Side-chain choices for a nanobody against a YhcH/YjgK/YiaL family protein

The starting design is a 119-residue nanobody (VHH) that the model cannot place reliably on its target, a YhcH/YjgK/YiaL family protein from Bacillota. All structures and binding changes here are computed, not measured in the lab.

Target: MIIGNLLNIKEEIGLYPSGIQAGLKFLLETDLFSLSLGEHEIQGKQIYAKITEYETEPKEQRRPESHEKYIDIQYICSGEEMITSAPIAGIGEIDEDCLRERDILFYKNVAAETQVILTQGMFAVFFPWDVHRANCNASEQPNKIKKILLKISMDVLNS

Starting nanobody: EVQLVESGGGLVQPGGSLRLSCAASGRTLEYYNVGWFRQAPGQEREFVALISPVLDITDYSDSAKGRFTISRDNAKNTVYLQMNSLKPEDTGVYFCAARYIGDIDKVYWGQGTQVTVSS

Computed backbone of the complex, before any changes:
């Protein structure tokens, strides 16, 4: 898991693999005057974005998940969200295998999760070896979130 | 909240040049996408040029490429549009617009400045 902030991107962009740089540059170069909720192709199916709105939930209602084909970059446009991460090594039992249809593995329980609070301008990068829970309450109350989820294919990570 | 004021419009002959300014107050433009749009009488508002926050990556409409240059001066909190080789079809009201980095909801617009290209 990598945590960053777009406000620091000038100093930090060169630290990322080229596929991740392409996704982060979309957040800077996008014609945001015409973007809508839903999916937007950046580089065909290799790099694309999902723009979503939702309310956060208690962590216990969020399923731990991982992806094999795509890296997640979760960028917070507005609101406050808690995200958790744990390494896939030492993770217990798979709850549901959706890899073929949706590129998702769900896990039953995950111990010793790292918790991170994301606010406007922050992003989190999740690799295939990062088990994570998104959409968790950062406080005792639900929060309204607007998010850009970037999907970066592992095939273009180092292109 | 950011407020935008355009200036530098006027009457110019074909082949002439103008430099438009978009001065901001209330917030620094450093972390804003800033674009120029134009609207001719009886037409829809169209994209002209964009400069990204932080990295200053630029994009242009096909009609602007090679003739127009967008630039940013953070010390003056101002974005410029240098327009060269002006044509009668460049006539219209030019608007500055700003959107905070990664924000998809809120756009701030200036009032516009008139550009007229005629012989």
């Amino acid at each position: 898991m990598i945590i960053g902030n777009l406000l620091n991107i000038k100093e930090e962009i060169g630290l990322y693999p080229s596929g991740i740089q392409a996704g982060l540059k979309f957040l800077l170069e996008t014609d945001l005057f015409s973007l809508s909720l839903g999916e937007h192709e950046i580089q065909g199916k290799q790099i694309y974005a999902k723009i979503t709105e939702y309310e956060t939930e208690p962590k216990e209602q969020r399923r731990p998940e991982s992806h094999e084909k795509y890296i997640d970059i979760q960028y917070i446009c507005s609101g406050e969200e808690m995200i958790t991460s744990a390494p896939i090594a030492g993770i217990g039992e798979i709850d549901e295998d959706c890899l073929r249809e949706r590129d998702i593995l769900f896990y039953k329980n995950v111990a010793a999760e790292t918790q991170v609070i994301l606010t406007q301008g922050m992003f989190a990068v999740f690799f295939p070896w990062d088990v994570h829970r998104a959409n968790c309450n950062a406080s005792e109350q639900p929060n309204k979130i607007k998010k850009i989820l970037l999907k970066i294919s592992m095939d273009v990570l180092n292109s | 909240e950011v407020q935008l004021v355009e200036s530098g419009g006027g009457l110019v002959q074909p082949g002439g040049s103008l430099r438009l300014s978009c001065a901001a107050s209330g917030r620094t433009l450093e972390y804003y996408n800033v674009g120029w749009f134009r609207q001719a009488p009886g037409q829809e508002r169209e994209f002209v040029a964009l400069i990204s926050p932080v990295l200053d990556i630029t994009d242009y409409s096909d009609s602007a490429k090679g003739r127009f240059t967008i630039s940013r001066d953070n010390a003056k909190n101002t974005v410029y549009l240098q327009m060269n080789s002006l044509k009668p079809e460049d006539t219209g009201v030019y608007f500055c617009a700003a959107r905070y980095i990664g924000d998809i909801d809120k756009v701030y617009w200036g009032q516009g400045t008139q550009v007229t290209v005629s012989s």

Numbering runs sequentially along each chain, not by an antibody scheme. Residues are the nanobody's unless marked as the target's. Each variant is built on and compared with the incumbent, the best design so far.

1. Val54Leu lengthens a CDR2 side chain that has no assignable contacts. It is predicted to improve binding greatly and becomes the incumbent. The nanobody now adopts a defined pose, with Leu54 against target Leu7 and Ile9. The extra carbon probably brings this hydrophobic patch within reach.

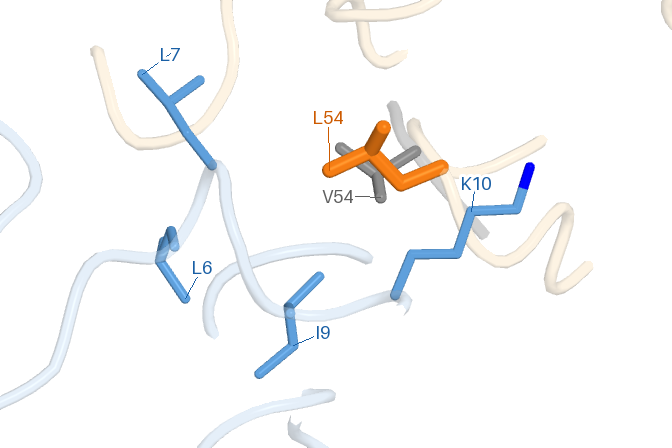
Val54Leu with target Leu6, Leu7, Ile9 and Lys10; in close-ups, old side chains are gray, new ones orange and target residues blue. Here and below, any dashes link polar atoms that lie close in one sampled model; only those that persist from model to model count as bonds in the text.

2. Leu55Tyr+Val107Trp changes a CDR2 leucine nestled among target Ile9, Lys10, Ile13 and Leu28, and a CDR3 valine on target Phe33. The pair is predicted to destabilize the complex severely. No dependable pose remains; either aromatic ring could be too bulky.

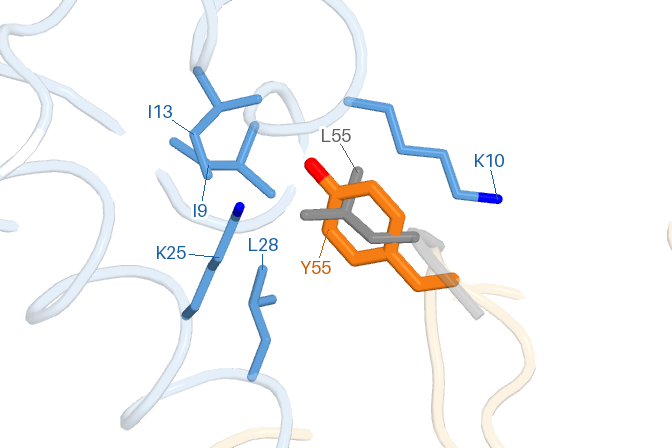
Leu55Tyr with target Ile9, Lys10, Ile13 and Leu28.

3. Asn33Tyr+Ile57Pro replaces a CDR1 asparagine that hydrogen-bonds to the backbone of target Leu28 and Glu29, and a CDR2 isoleucine against target Lys25. By the model, this variant is far less likely to bind. Its placement becomes uncertain, perhaps through lost hydrogen bonds or because proline distorts CDR2.

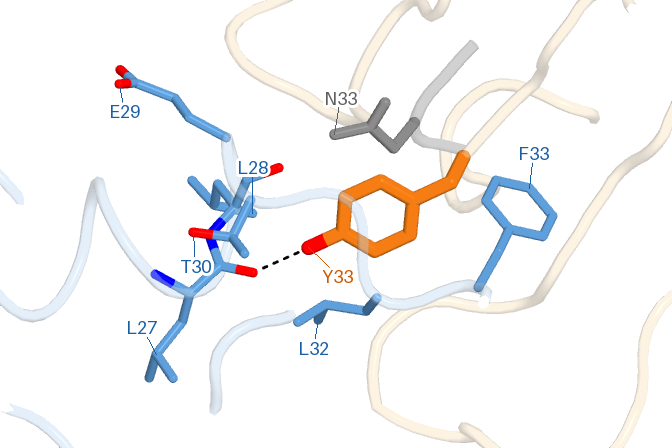
Asn33Tyr with target Leu28, Glu29 and Leu32.

4. Arg99Phe+Asp103Tyr alters CDR3, where Arg99 lies on target Leu32 and Phe33 and Asp103 has no consistent partner. The mutations are predicted to impair binding sharply. With no settled pose, contacts cannot show whether the lost charges or the added rings are responsible.

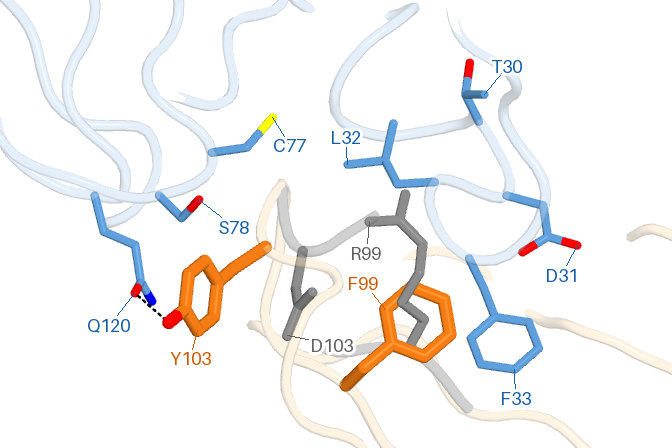
Arg99Phe+Asp103Tyr with target Asp31, Leu32, Phe33 and Gln120.

5. Leu54Lys+Gly102Met changes the leucine on target Leu7 and Ile9, and a CDR3 glycine grazing target Leu6, Leu27, Tyr75 and Cys77. The model rates binding much less likely. The defined pose disappears, plausibly because of a charge on a hydrophobic patch, crowding at 102, or both.

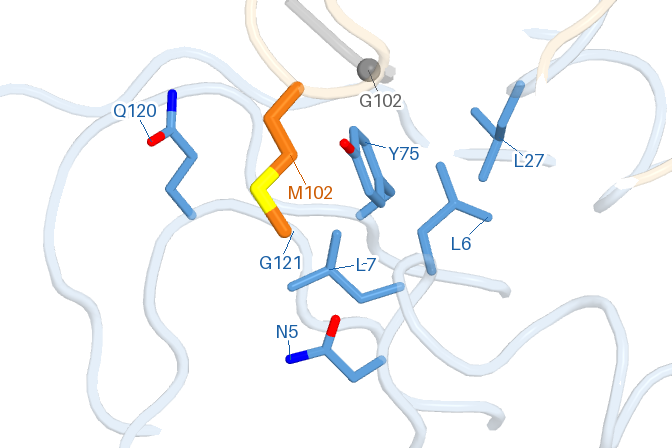
Gly102Met with target Leu6, Leu27 and Tyr75.

6. Leu50Phe+Ser52Thr modifies CDR2, where Leu50 makes no lasting contact and Ser52 meets target Leu28. This variant is predicted to stabilize the complex and takes over as incumbent. Both new residues reach target Glu29, and Thr52 keeps target Leu28. Framework Phe37 gains target Leu32 and Arg99 hydrogen-bonds to the backbone of target Asp31, while Val107 leaves target Phe33. Fuller packing may explain the gain, though neither mutation can be credited alone.

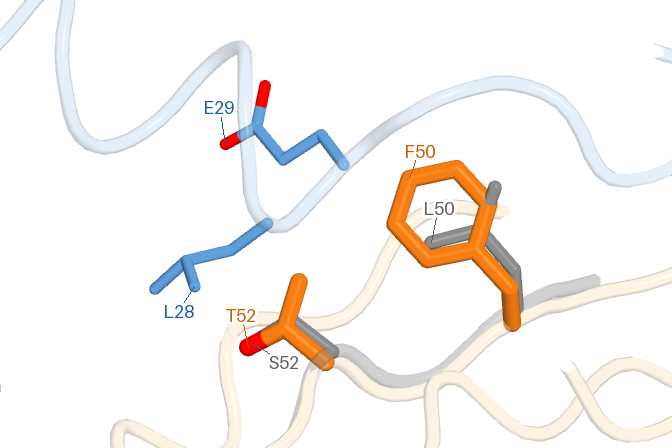
Leu50Phe+Ser52Thr with target Leu28 and Glu29.

7. Tyr100Trp+Ile104Ala enlarges a CDR3 residue that brushes target Leu7 and trims one resting on target Cys77 and Lys146. It is predicted to impair binding heavily. Trp100 reaches target Gln120 and Ile57 picks up target Glu29, but Ala104 holds no steady contact. Lost packing at 104 is a plausible cause, although the tryptophan may contribute.

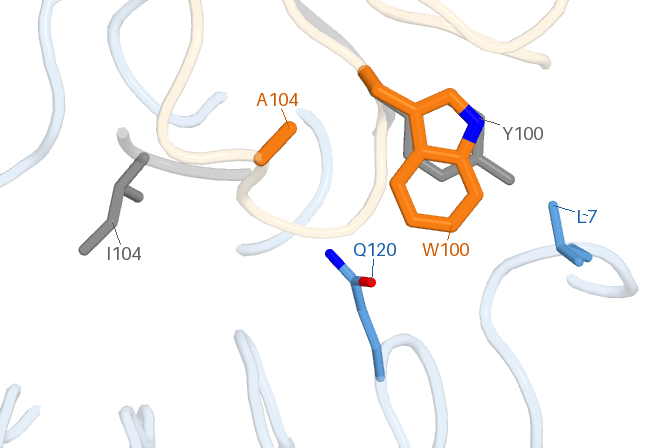
Tyr100Trp+Ile104Ala with target Leu7 and Gln120, the old binder overlaid on the new pose.

8. Gly102Ala adds a methyl where glycine skims target Tyr75 and Cys77. Binding is less likely, by the model. Yet Ala102 presses against target Leu27 and Tyr75, and Ile104 gains target Leu35. The loop may need glycine's small size or backbone freedom more than added contact.

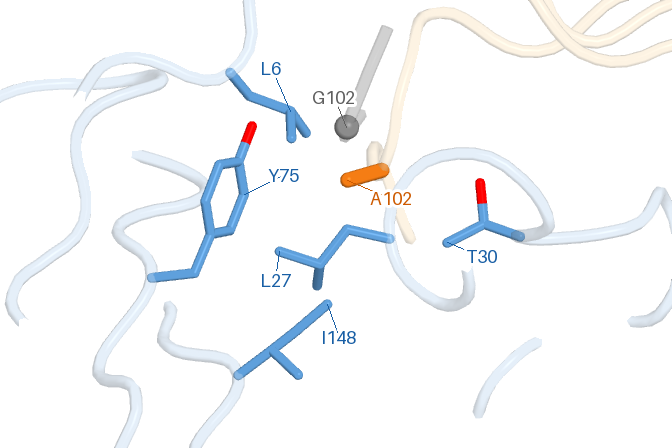
Gly102Ala with target Leu6, Leu27 and Tyr75.

9. Ile57Asp puts an acid in place of the isoleucine against target Lys25. The mutation is predicted to improve binding and joins the incumbent. Asp57 only grazes that lysine, while Leu55 now settles against it. A carboxylate probably suits this positively charged neighborhood, although no salt bridge is modelled.

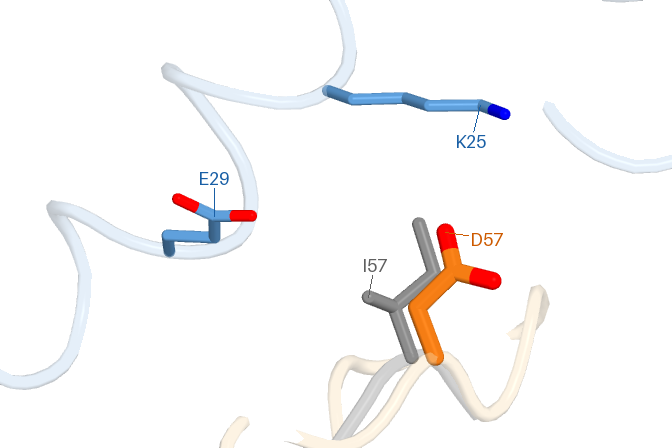
Ile57Asp with target Lys25 and Glu29.

10. Gly102Ala returns on the new incumbent, where the glycine's backbone hydrogen-bonds to target Tyr75. Again it is predicted to destabilize the complex. Packing against target Leu27 and Tyr75 replaces the hydrogen bond, suggesting that the methyl disturbs a close backbone approach.

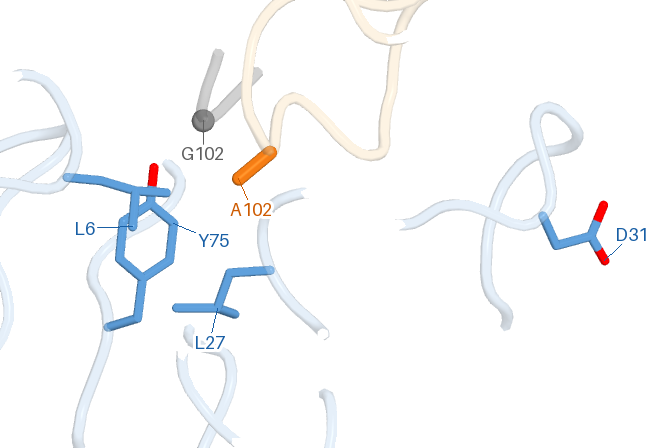
Gly102Ala with target Leu27, Asp31 and Tyr75.

11. Ile101Val shortens a CDR3 side chain spanning target Leu6 and Leu28. The model finds this variant less likely to bind. Valine retains only target Leu6, so isoleucine's length seems necessary to bridge the two.

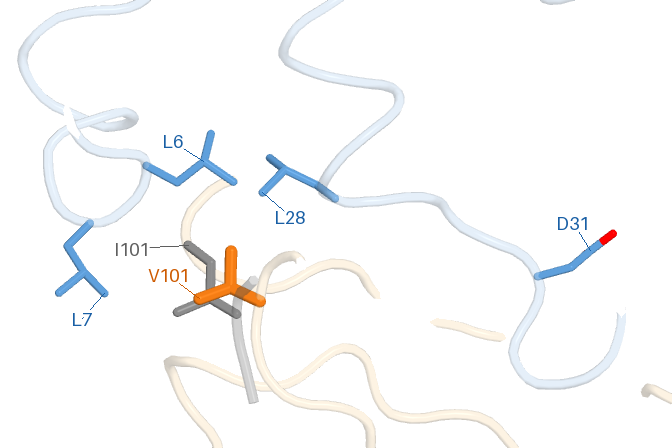
Ile101Val with target Leu6 and Leu28.

12. Asp57Leu swaps the aspartate lightly touching target Lys25 for a hydrophobic residue. The swap is predicted to impair binding. Leu57 lies against the lysine and Leu55 loses it, reversing the shift in variant 9. Like isoleucine, leucine lacks a complementary charge and may compete with Leu55.

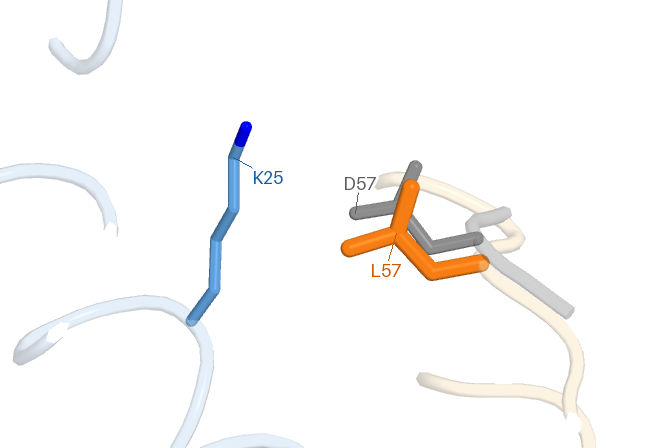
Asp57Leu with target Lys25.

13. Tyr31Ser+Asp103Ser shrinks a CDR1 tyrosine on target Leu7 and an aspartate just reaching target Tyr75 and Gln120. Together they are predicted to destabilize the complex. Ser31 hardly meets target Leu7 and Ser103 has no regular partner, though Arg99 gains target Thr30. Losing the ring's packing may matter, but the two effects are not separated.

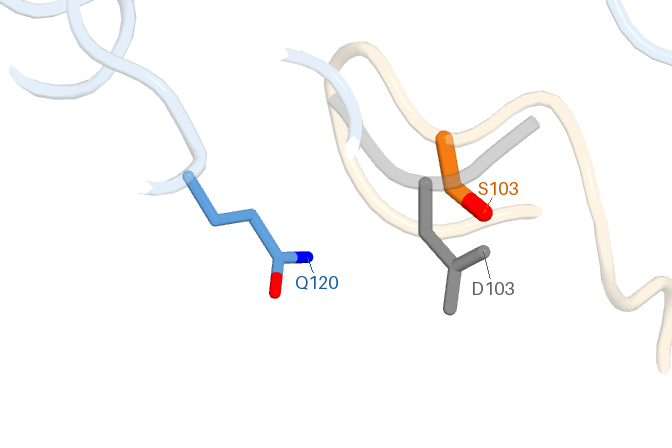
Asp103Ser with target Gln120.

14. Ile104His replaces the isoleucine contacting target Cys77, Lys146 and Ile148. Predicted binding is essentially unchanged, and the incumbent stays. Of those three, His104 keeps Cys77, and its backbone hydrogen-bonds to target Ser34, possibly offsetting the lost packing.

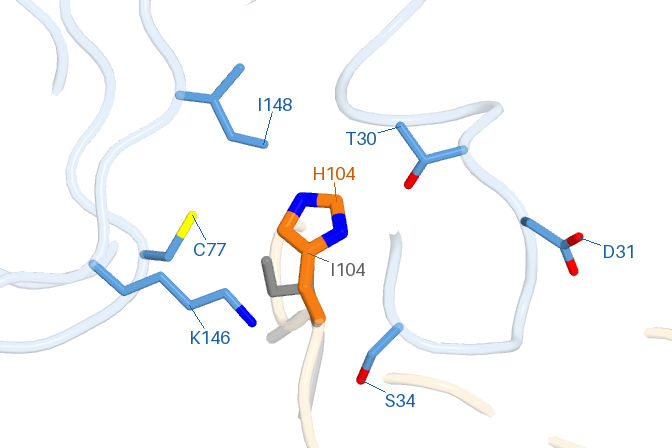
Ile104His with target Ser34, Cys77, Lys146 and Ile148.

15. Asp57Leu+Val107Ile changes residues in marginal contact with target Lys25 and Leu32, respectively. This combination is less likely to bind, by the model. Both pack more closely with those partners and Arg99 hydrogen-bonds to the backbone of target Thr30, but Pro53 loses target Leu28 and Leu55 loses target Lys25. Given variant 12, Leu57 is the likelier cause.

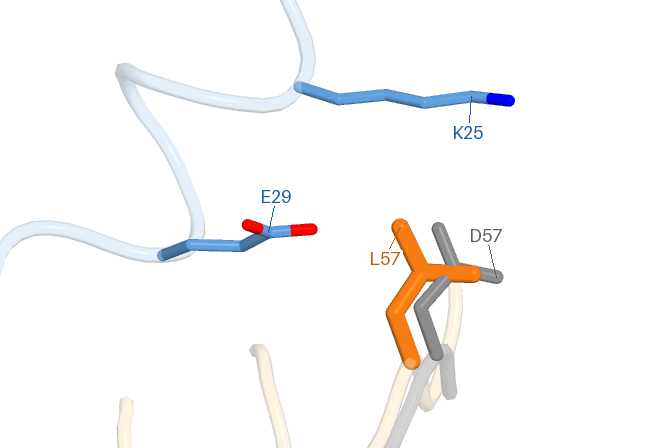
Asp57Leu with target Lys25 and Glu29.

16. Gly35Ala adds a methyl to a CDR1 residue that brushes target Leu32. The model sees no appreciable change in binding, so the incumbent stands. Ala35 makes no persistent contact, while Val107 closes onto target Leu32. Position 35 apparently tolerates a methyl without benefiting.

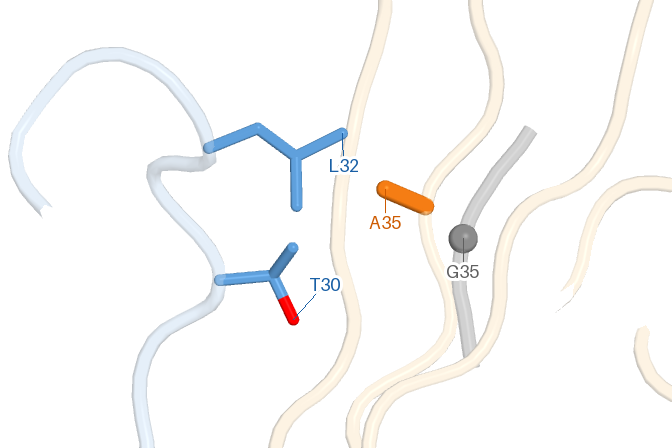
Gly35Ala with target Thr30 and Leu32.

17. Arg99Tyr replaces the arginine that hydrogen-bonds to the backbone of target Asp31 and leans on target Leu32. It is predicted to destabilize the complex drastically. The model no longer finds a reliable pose. A rigid ring probably cannot reproduce arginine's flexible reach and hydrogen bonding, which also fits variant 4.

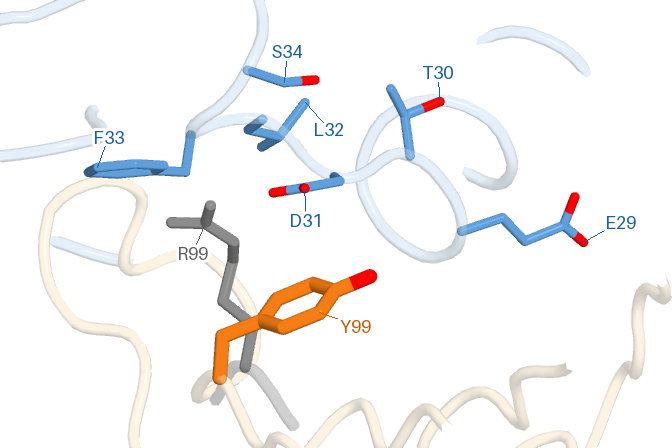
Arg99Tyr with target Asp31, Leu32 and Phe33.

18. Asp57Leu+Gly102Ala changes the aspartate beside target Lys25 and the glycine hydrogen-bonded to target Tyr75. The pair is predicted to impair binding greatly. Each new side chain rests against the same partner, but the hydrogen bond is gone. The separate penalties in variants 10 and 12 appear to accumulate.

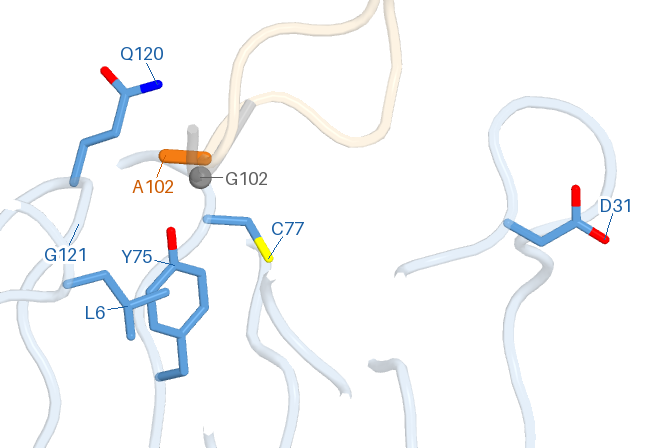
Gly102Ala with target Leu6, Tyr75 and Cys77.

The best design overall is variant 9, carrying Leu50Phe+Ser52Thr+Val54Leu+Ile57Asp. By the model it is far more likely to bind than the start, although confidence in its interface is only moderate.

Final nanobody: EVQLVESGGGLVQPGGSLRLSCAASGRTLEYYNVGWFRQAPGQEREFVAFITPLLDDTDYSDSAKGRFTISRDNAKNTVYLQMNSLKPEDTGVYFCAARYIGDIDKVYWGQGTQVTVSS

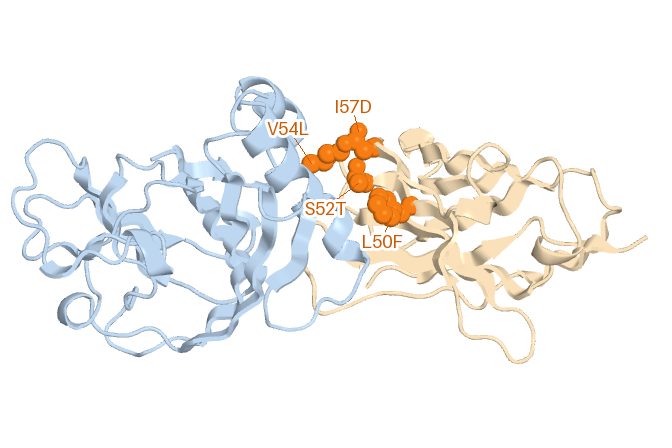
The final complex, with the target pale blue, the nanobody pale orange and side chains that differ from the start as orange spheres.

Against this target, the predictions favor medium-sized aliphatic side chains on the hydrophobic surface formed by target Leu6, Leu7, Ile9, Ile13 and Leu28. Leu54, Leu55 and Ile101 cover it, helped by Tyr31 and Pro53, and valine appears too short at 54 and 101. Phe50 and Thr52 are favored as a pair beside target Glu29, while Phe37 covers target Leu32 and Phe33.

They also favor keeping the polar contacts: Asn33 and Arg99 bonding to the target's backbone, Gly102 to target Tyr75, and Asp105, never varied, in a salt bridge with target Lys146. Near target Lys25, aspartate at 57 is preferred over isoleucine or leucine. Position 104 accepts isoleucine or histidine against target Cys77.

The predictions argue against even a methyl at 102 and against tyrosine at 99. Tyrosine at 33 or 55, lysine at 54 and alanine at 104 are suspect too, though each appears only alongside another mutation. Added packing is best avoided where it costs a hydrogen bond or a well-placed charge.